Engineer: The target is a bacterial cyclic nucleotide-binding domain-containing protein: MVTINDLKKILILRDFTNPMLEELQPLVQSRECNEREIIFNENDPAELFYMLKRGKILLEVEISPRVMMSLGSIKYGNSFGWSALSAADRTHKSNALCTEPSEIFFVPGAEFMQILDRHPEGYKVMKNIFTIFKRRLERRTVQLINVIRNYPEMKELVEE

The starting minibinder is: SDARDAARDAILEELDRYEEDGDEVDYDSVFILGLDIEEDEDGESVAIDFGVPMDGMFKTGEVDIPAELADELDDLDDISERVKSEARERIR

The two are predicted to dock like this:
Amino acid sequence: MVTINDLKKILILRDFTNPMLEELQPLVQSRECNEREIIFNENDPAELFYMLKRGKILLEVEISPRVMMSLGSIKYGNSFGWSALSAADRTHKSNALCTEPSEIFFVPGAEFMQILDRHPEGYKVMKNIFTIFKRRLERRTVQLINVIRNYPEMKELVEE
Amino acid sequence: SDARDAARDAILEELDRYEEDGDEVDYDSVFILGLDIEEDEDGESVAIDFGVPMDGMFKTGEVDIPAELADELDDLDDISERVKSEARERIR
């Protein structure tokens, strides 16, 4: 069983109260992953929400057979597999793979969201989630602009 | 500076891994896509996004350097030019 102290090291959980952590703890499982091990692929059903205890996870998308785009690396203490928290269209939007030996925590996304729904502090957790996504959107927007400026030929690789 | 050299070395190491995995990397065509400050359990790091064209393909990636170097990273073109310069030197 994952400990409460382990959960407190996960950044999105630092706004969880002790009652919320006690509800979450029995739902969380842990496993080890080897370098290059794939956790999920793009378009897989998104049932599990993930939190990285140790190691590094790469998120990437194949835009076309000739274009592979990184959506970033997940550092320990951070979370991934966010589509599992959605009410609808629960499919993963990227591949997730370990780039080094890793330990991951995981929980059913629906159960995670029920904890947030049952506690008034869940609003603060959702505000932090929104901040994460806003930053991700901004980062990808900059990336897109710089690809267009530095490599306009990329559209030919995508259009095929 | 130490920050720009650290960024160069991190990107070269990642490009070398791509070549070890069988990709034909064009080191002379690398460019920087942006920077972001990220937090992990130990603190902050600087994430550097880069793009690299290959023969008929394109890939983006990310490297990280220590956050204490962040104040020295103000010229993204300089980072990419350091990568290209070191790669050219290795061919000679």

Analyst: All structures and outcomes here are computed, not measured, and real binding may differ.

Engineer: Does mutating the binder's phenylalanine 31 to valine strengthen, weaken or preserve binding?

Analyst: Preserves it, by this estimate. On the first strand, Phe31 rests against the target's Asn150 and Tyr151. Valine reaches only Asn150, so the ring seems dispensable.

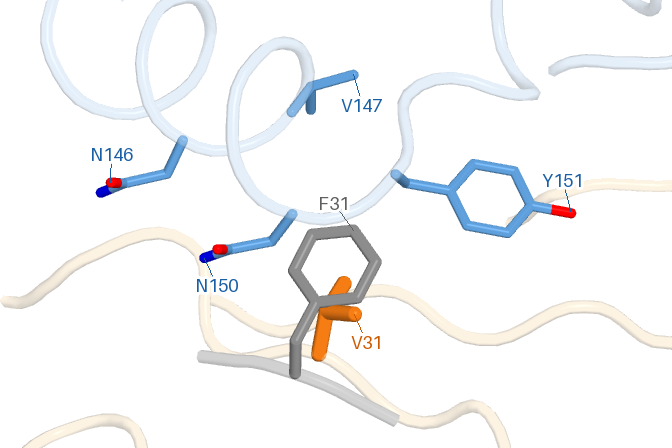
Phenylalanine 31 to valine near Asn150 and Tyr151, with the old side chain gray, the new orange and target residues blue. Here and below, any dashes link polar atoms that lie close in one sampled model; the text goes by what most predictions agree on, which may be fewer bonds.

Engineer: Does the glutamate 62 to tyrosine variant outperform the incumbent?

Analyst: No, it is predicted to underperform. Glu62, on the third strand, lies against the target's Gly72 and Ser73 and forms salt bridges with Lys75 and Arg139. With tyrosine, no reliable binding arrangement emerges; its bulk may not fit.

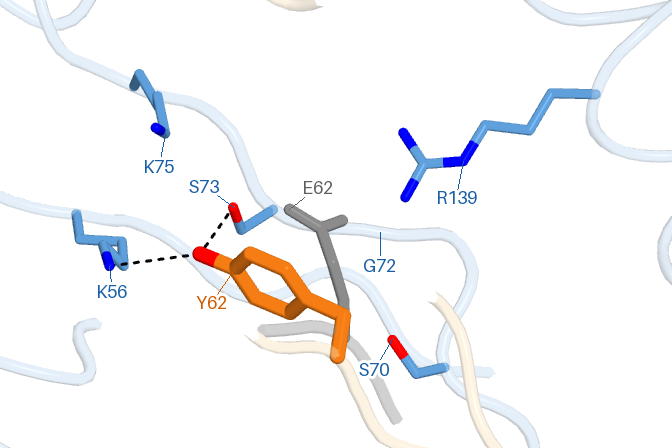
Glutamate 62 to tyrosine near the target's Ser73, Lys75 and Arg139.

Engineer: How would aspartate 40 to serine, with threonine 60 to serine, change the interaction?

Analyst: They would strengthen it, as modelled, making this the incumbent. Loop position 40 only grazes the target either way. Ser60 keeps threonine's hydrogen bonds to the target's Met68 and Ser70 backbone but loses the one to Gln143. These contacts don't explain the gain, and neither mutation can be credited alone.

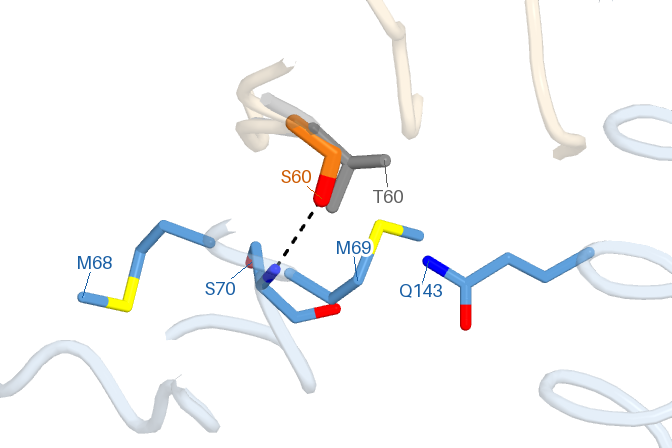
Threonine 60 to serine near the target's Met68, Ser70 and Gln143.

Engineer: Do glutamate 38 to lysine and proline 53 to valine together push affinity up or down?

Analyst: Neither, the prediction suggests. Lys38 trades salt bridges with the target's Lys75 and Arg139 for hydrogen bonds to Ser73, while Val53 loosens proline's contact with Tyr151. New hydrogen bonds from the binder's backbone to Tyr151 may compensate.

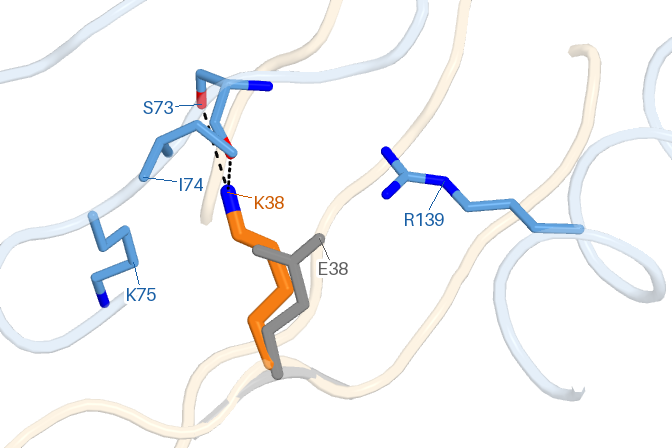
Glutamate 38 to lysine near the target's Ser73, Lys75 and Arg139.

Engineer: What is your estimate for phenylalanine 31 to glutamate?

Analyst: Predicted binding is preserved. Glutamate still touches the target's Asn150 and Tyr151, and the binder's backbone at 29, 31 and 51 now hydrogen-bonds to Tyr151, without a net benefit.

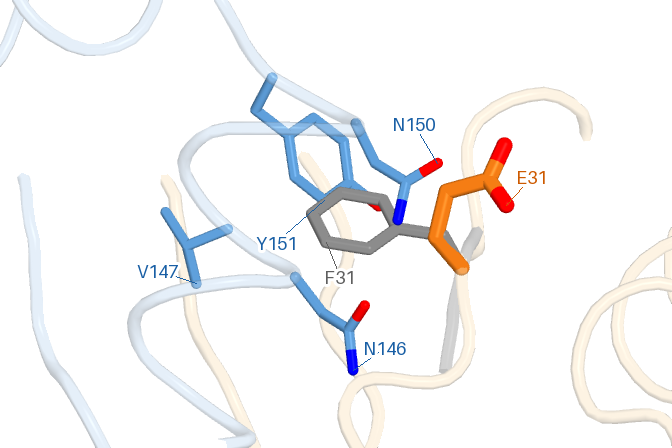
Phenylalanine 31 to glutamate near the target's Asn150 and Tyr151.

Engineer: Does aspartate 64 to phenylalanine beat the incumbent?

Analyst: No, it computes as weaker. Asp64, on the third strand, pairs with the target's Lys56 and Lys75. The ring touches both but cannot balance their charge, and the binder's Glu38 and Glu62 also lose their bridges to Lys75. This positive patch apparently prefers an acid.

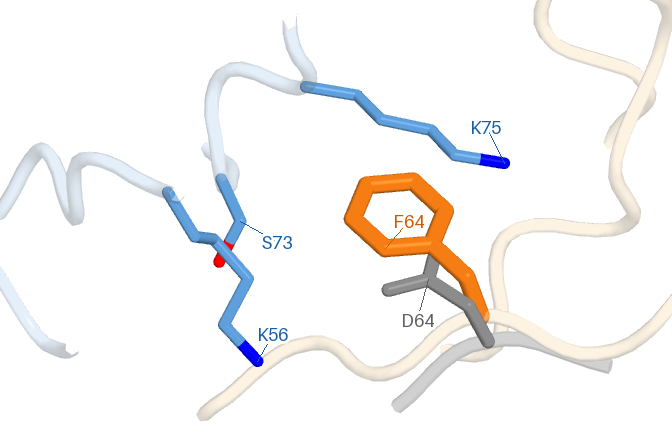
Aspartate 64 to phenylalanine near the target's Lys56, Ser73 and Lys75.

Engineer: How would phenylalanine 58 to leucine change the interaction?

Analyst: It would weaken it greatly, by this prediction. Phe58 sits against the target's Val67, Met69, Tyr151 and Met154. Leucine keeps the backbone pairing with Arg66 and Met68, but of that hydrophobic cluster it reaches only Tyr151, which the binder's Pro53 also releases. Thinner packing around Tyr151 may be the cost in this design.

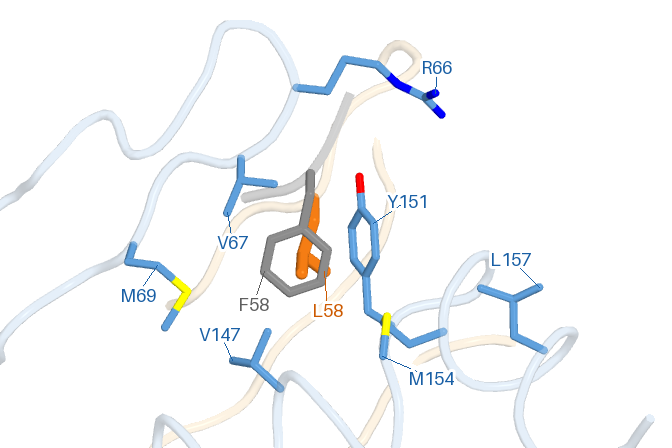
Phenylalanine 58 to leucine near the target's Val67, Met69, Tyr151 and Met154.

Engineer: Which way do glutamate 62 to aspartate and leucine 76 to methionine move affinity?

Analyst: Neither way, as computed. The shorter Asp62 gives up salt bridges to the target's Lys75 and Arg139 but hydrogen-bonds to Ser70 and Ser73, perhaps an even exchange. Met76, in the binder's second helix, only brushes the target's Asn146.

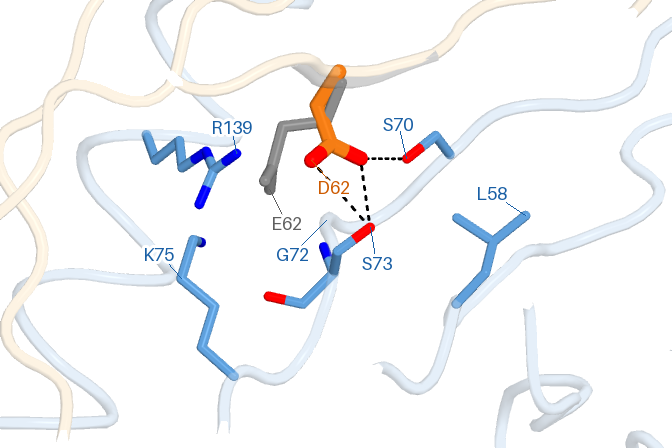
Glutamate 62 to aspartate near the target's Ser70, Ser73, Lys75 and Arg139.

Engineer: Does lysine 59 to arginine strengthen, weaken or preserve binding?

Analyst: Preserves it, by this estimate. Lys59 skims the target's Met68, whereas arginine forms a salt bridge with its Glu60. An added charge pair need not pay, possibly because water competes for both partners.

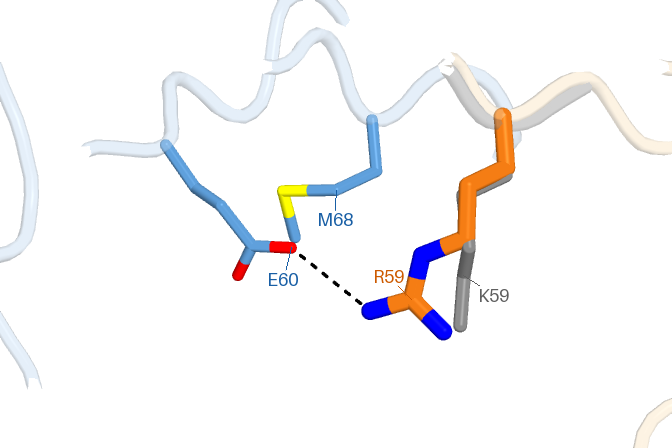
Lysine 59 to arginine near the target's Glu60 and Met68.

Engineer: Does glycine 56 to arginine outperform the incumbent?

Analyst: No, predicted performance is on par. This loop glycine hardly meets the target. Arginine brings positive charge near the target's Arg66, but flexible side chains may ease the repulsion.

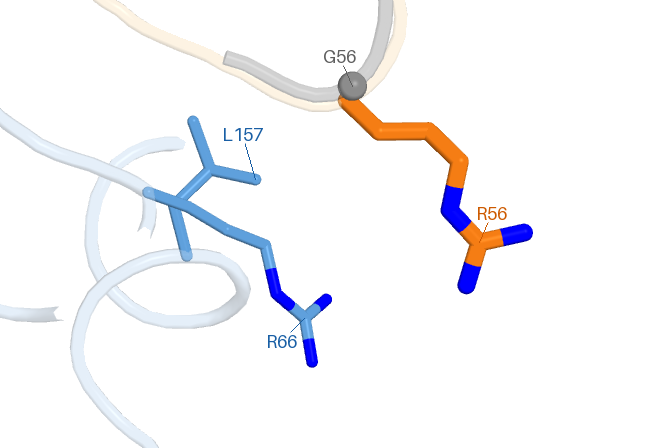
Glycine 56 to arginine near the target's Arg66 and Leu157.

Engineer: How would phenylalanine 31 to alanine change the interaction?

Analyst: It would strengthen it, as modelled, giving a new incumbent. Alanine retains contact with the target's Asn150 and Tyr151, and the binder's backbone at 29, 31 and 51 hydrogen-bonds to Tyr151. Glutamate makes those bonds too without gaining, so they cannot be the whole explanation. Perhaps a methyl group fits without the cost of confining a charge.

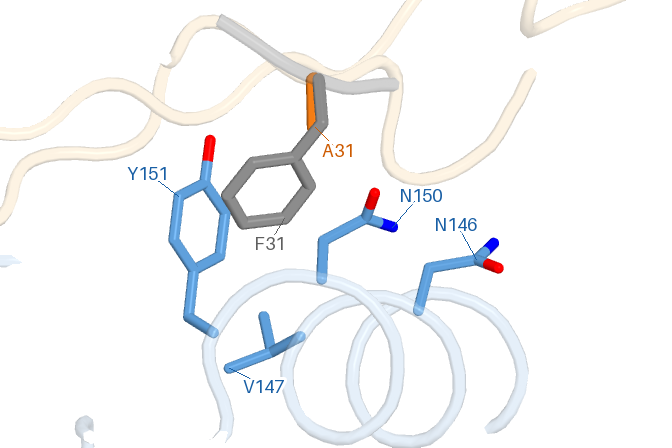
Phenylalanine 31 to alanine near the target's Asn150 and Tyr151.

Engineer: On this incumbent, does phenylalanine 58 to leucine push affinity up or down?

Analyst: Neither, in this prediction. Leucine again loses the target's Val67, Met69 and Met154, so that loss alone cannot explain the earlier drop. This time the binder's Pro53 stays on Tyr151, and the arrangement around Ala31 may cushion the change.

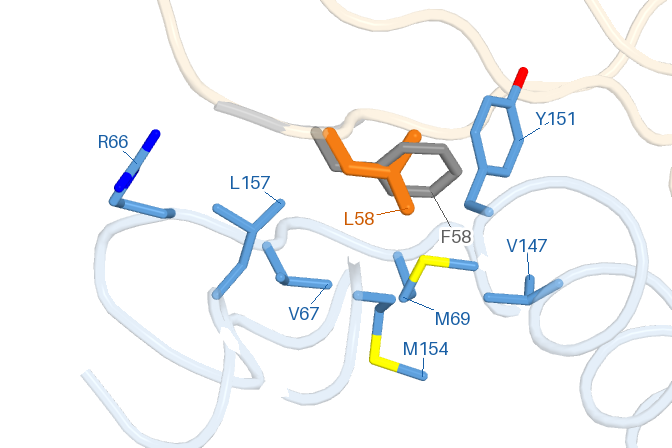
Phenylalanine 58 to leucine near the target's Val67, Met69, Tyr151 and Met154.

Engineer: What do you expect from glutamate 62 to aspartate alone?

Analyst: Binding should be preserved, by this estimate. Hydrogen bonds to the target's Ser70 and Ser73 again replace the salt bridges. Since either acid serves, tyrosine's cost probably involves more than losing those bridges.

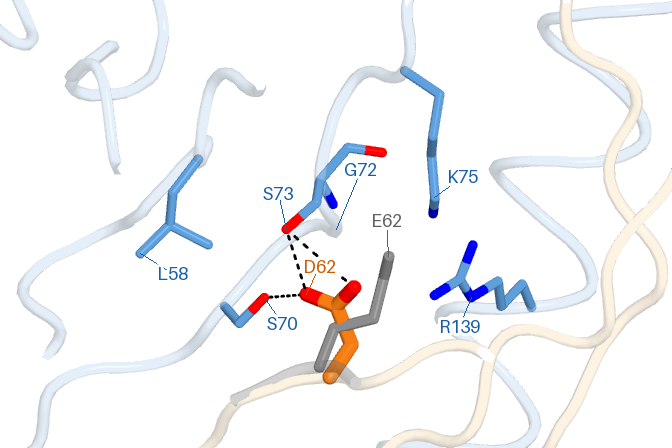
Glutamate 62 to aspartate near the target's Ser70, Ser73, Lys75 and Arg139.

Engineer: Does glycine 61 to threonine beat the incumbent?

Analyst: No, it is predicted to be level. This third-strand position only grazes the target's Ser70, and threonine adds a faint touch on Leu58, apparently too little to matter.

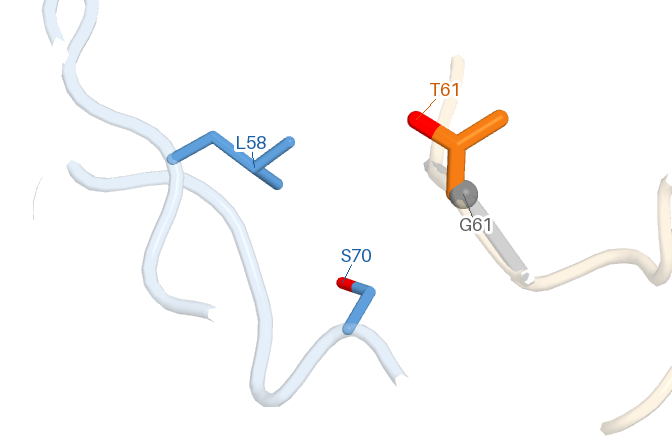
Glycine 61 to threonine near the target's Leu58 and Ser70.

Engineer: How would proline 53 to methionine change the interaction?

Analyst: It is expected to strengthen it, and this becomes the incumbent. On the second strand, proline leans on the target's Tyr151, while methionine extends to Leu157. Its long, flexible, nonpolar side chain plausibly suits that hydrophobic surface, which valine does not reach.

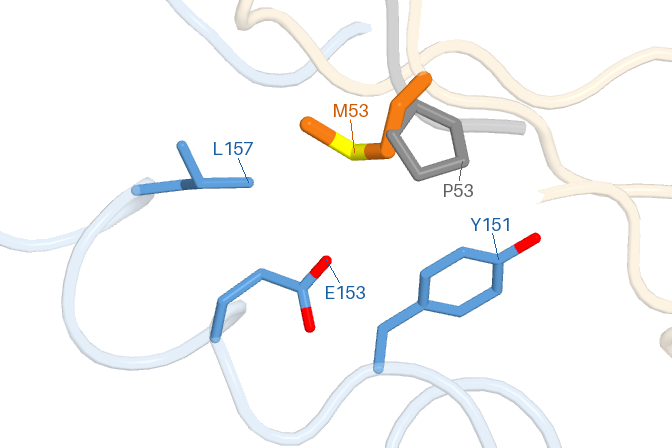
Proline 53 to methionine near the target's Tyr151 and Leu157.

Engineer: Does leucine 69 to tyrosine move affinity up or down?

Analyst: Neither, as computed. This binder loop position makes no lasting contact with the target in either form.

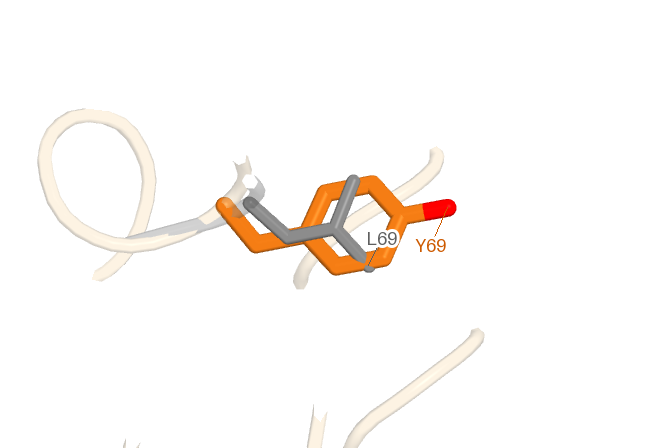
Leucine 69 to tyrosine, with no target residue close enough to draw.

Engineer: What is your estimate for serine 60 to alanine with glycine 61 to lysine?

Analyst: They weaken binding, by this estimate. Alanine lacks serine's hydroxyl, though its backbone hydrogen-bonds to the target's Met68 and Ser70. Lys61 pairs with the target's Glu60, but the binder's Lys59 loses that partner. The bridge merely moves, and the loss cannot be assigned to either mutation.

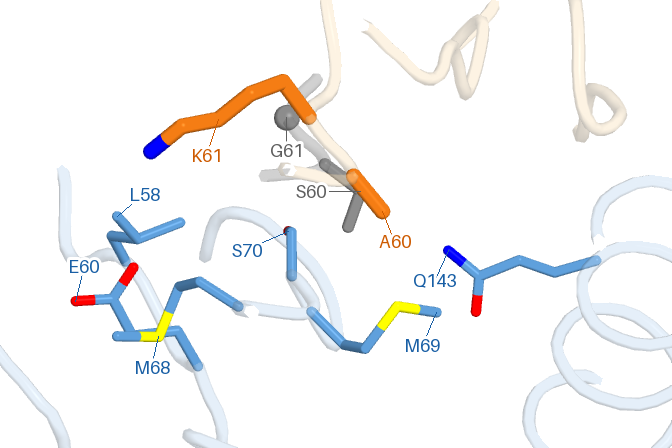
Serine 60 to alanine and glycine 61 to lysine near the target's Glu60, Met68 and Ser70.

Engineer: Which design comes out best?

Analyst: The one carrying Ala31, Ser40, Met53 and Ser60, predicted to bind far better than the start: SDARDAARDAILEELDRYEEDGDEVDYDSVAILGLDIEESEDGESVAIDFGVMMDGMFKSGEVDIPAELADELDDLDDISERVKSEARERIR

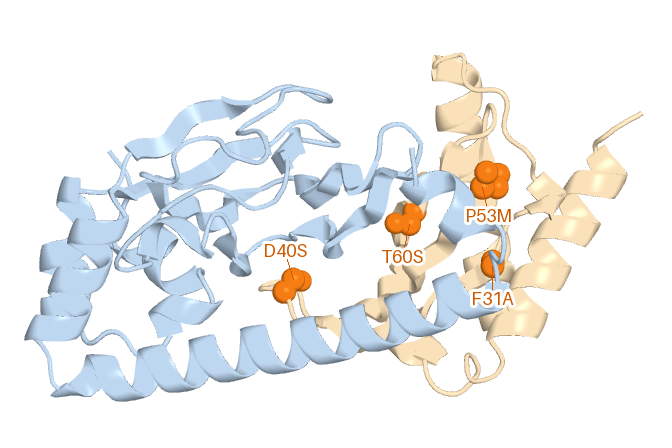
The final complex, target pale blue and binder pale orange, with side chains that differ from the start as orange spheres.

Engineer: What does this target want from a binder?

Analyst: The predictions favor a strand whose backbone, at binder positions 58 and 60, pairs with the target's Arg66 and Met68. Phenylalanine is the safer choice at 58, since leucine's cost depends on its surroundings. Serine at 60 is supported only alongside serine at 40.

Near the target's Tyr151 and Leu157, they favor small alanine at 31 and long, nonpolar methionine at 53. Facing the target's Lys56, Lys75 and Arg139, they favor aspartate at 64 and either acid at 62. The binder's Leu33, Asp36, Glu39 and Asp49 also contact the target, but their importance is untested.

The modelled results argue against aromatic rings at 62 or 64, and against combining alanine at 60 with lysine at 61. Extra salt bridges or hydrogen bonds do not by themselves promise better predicted binding.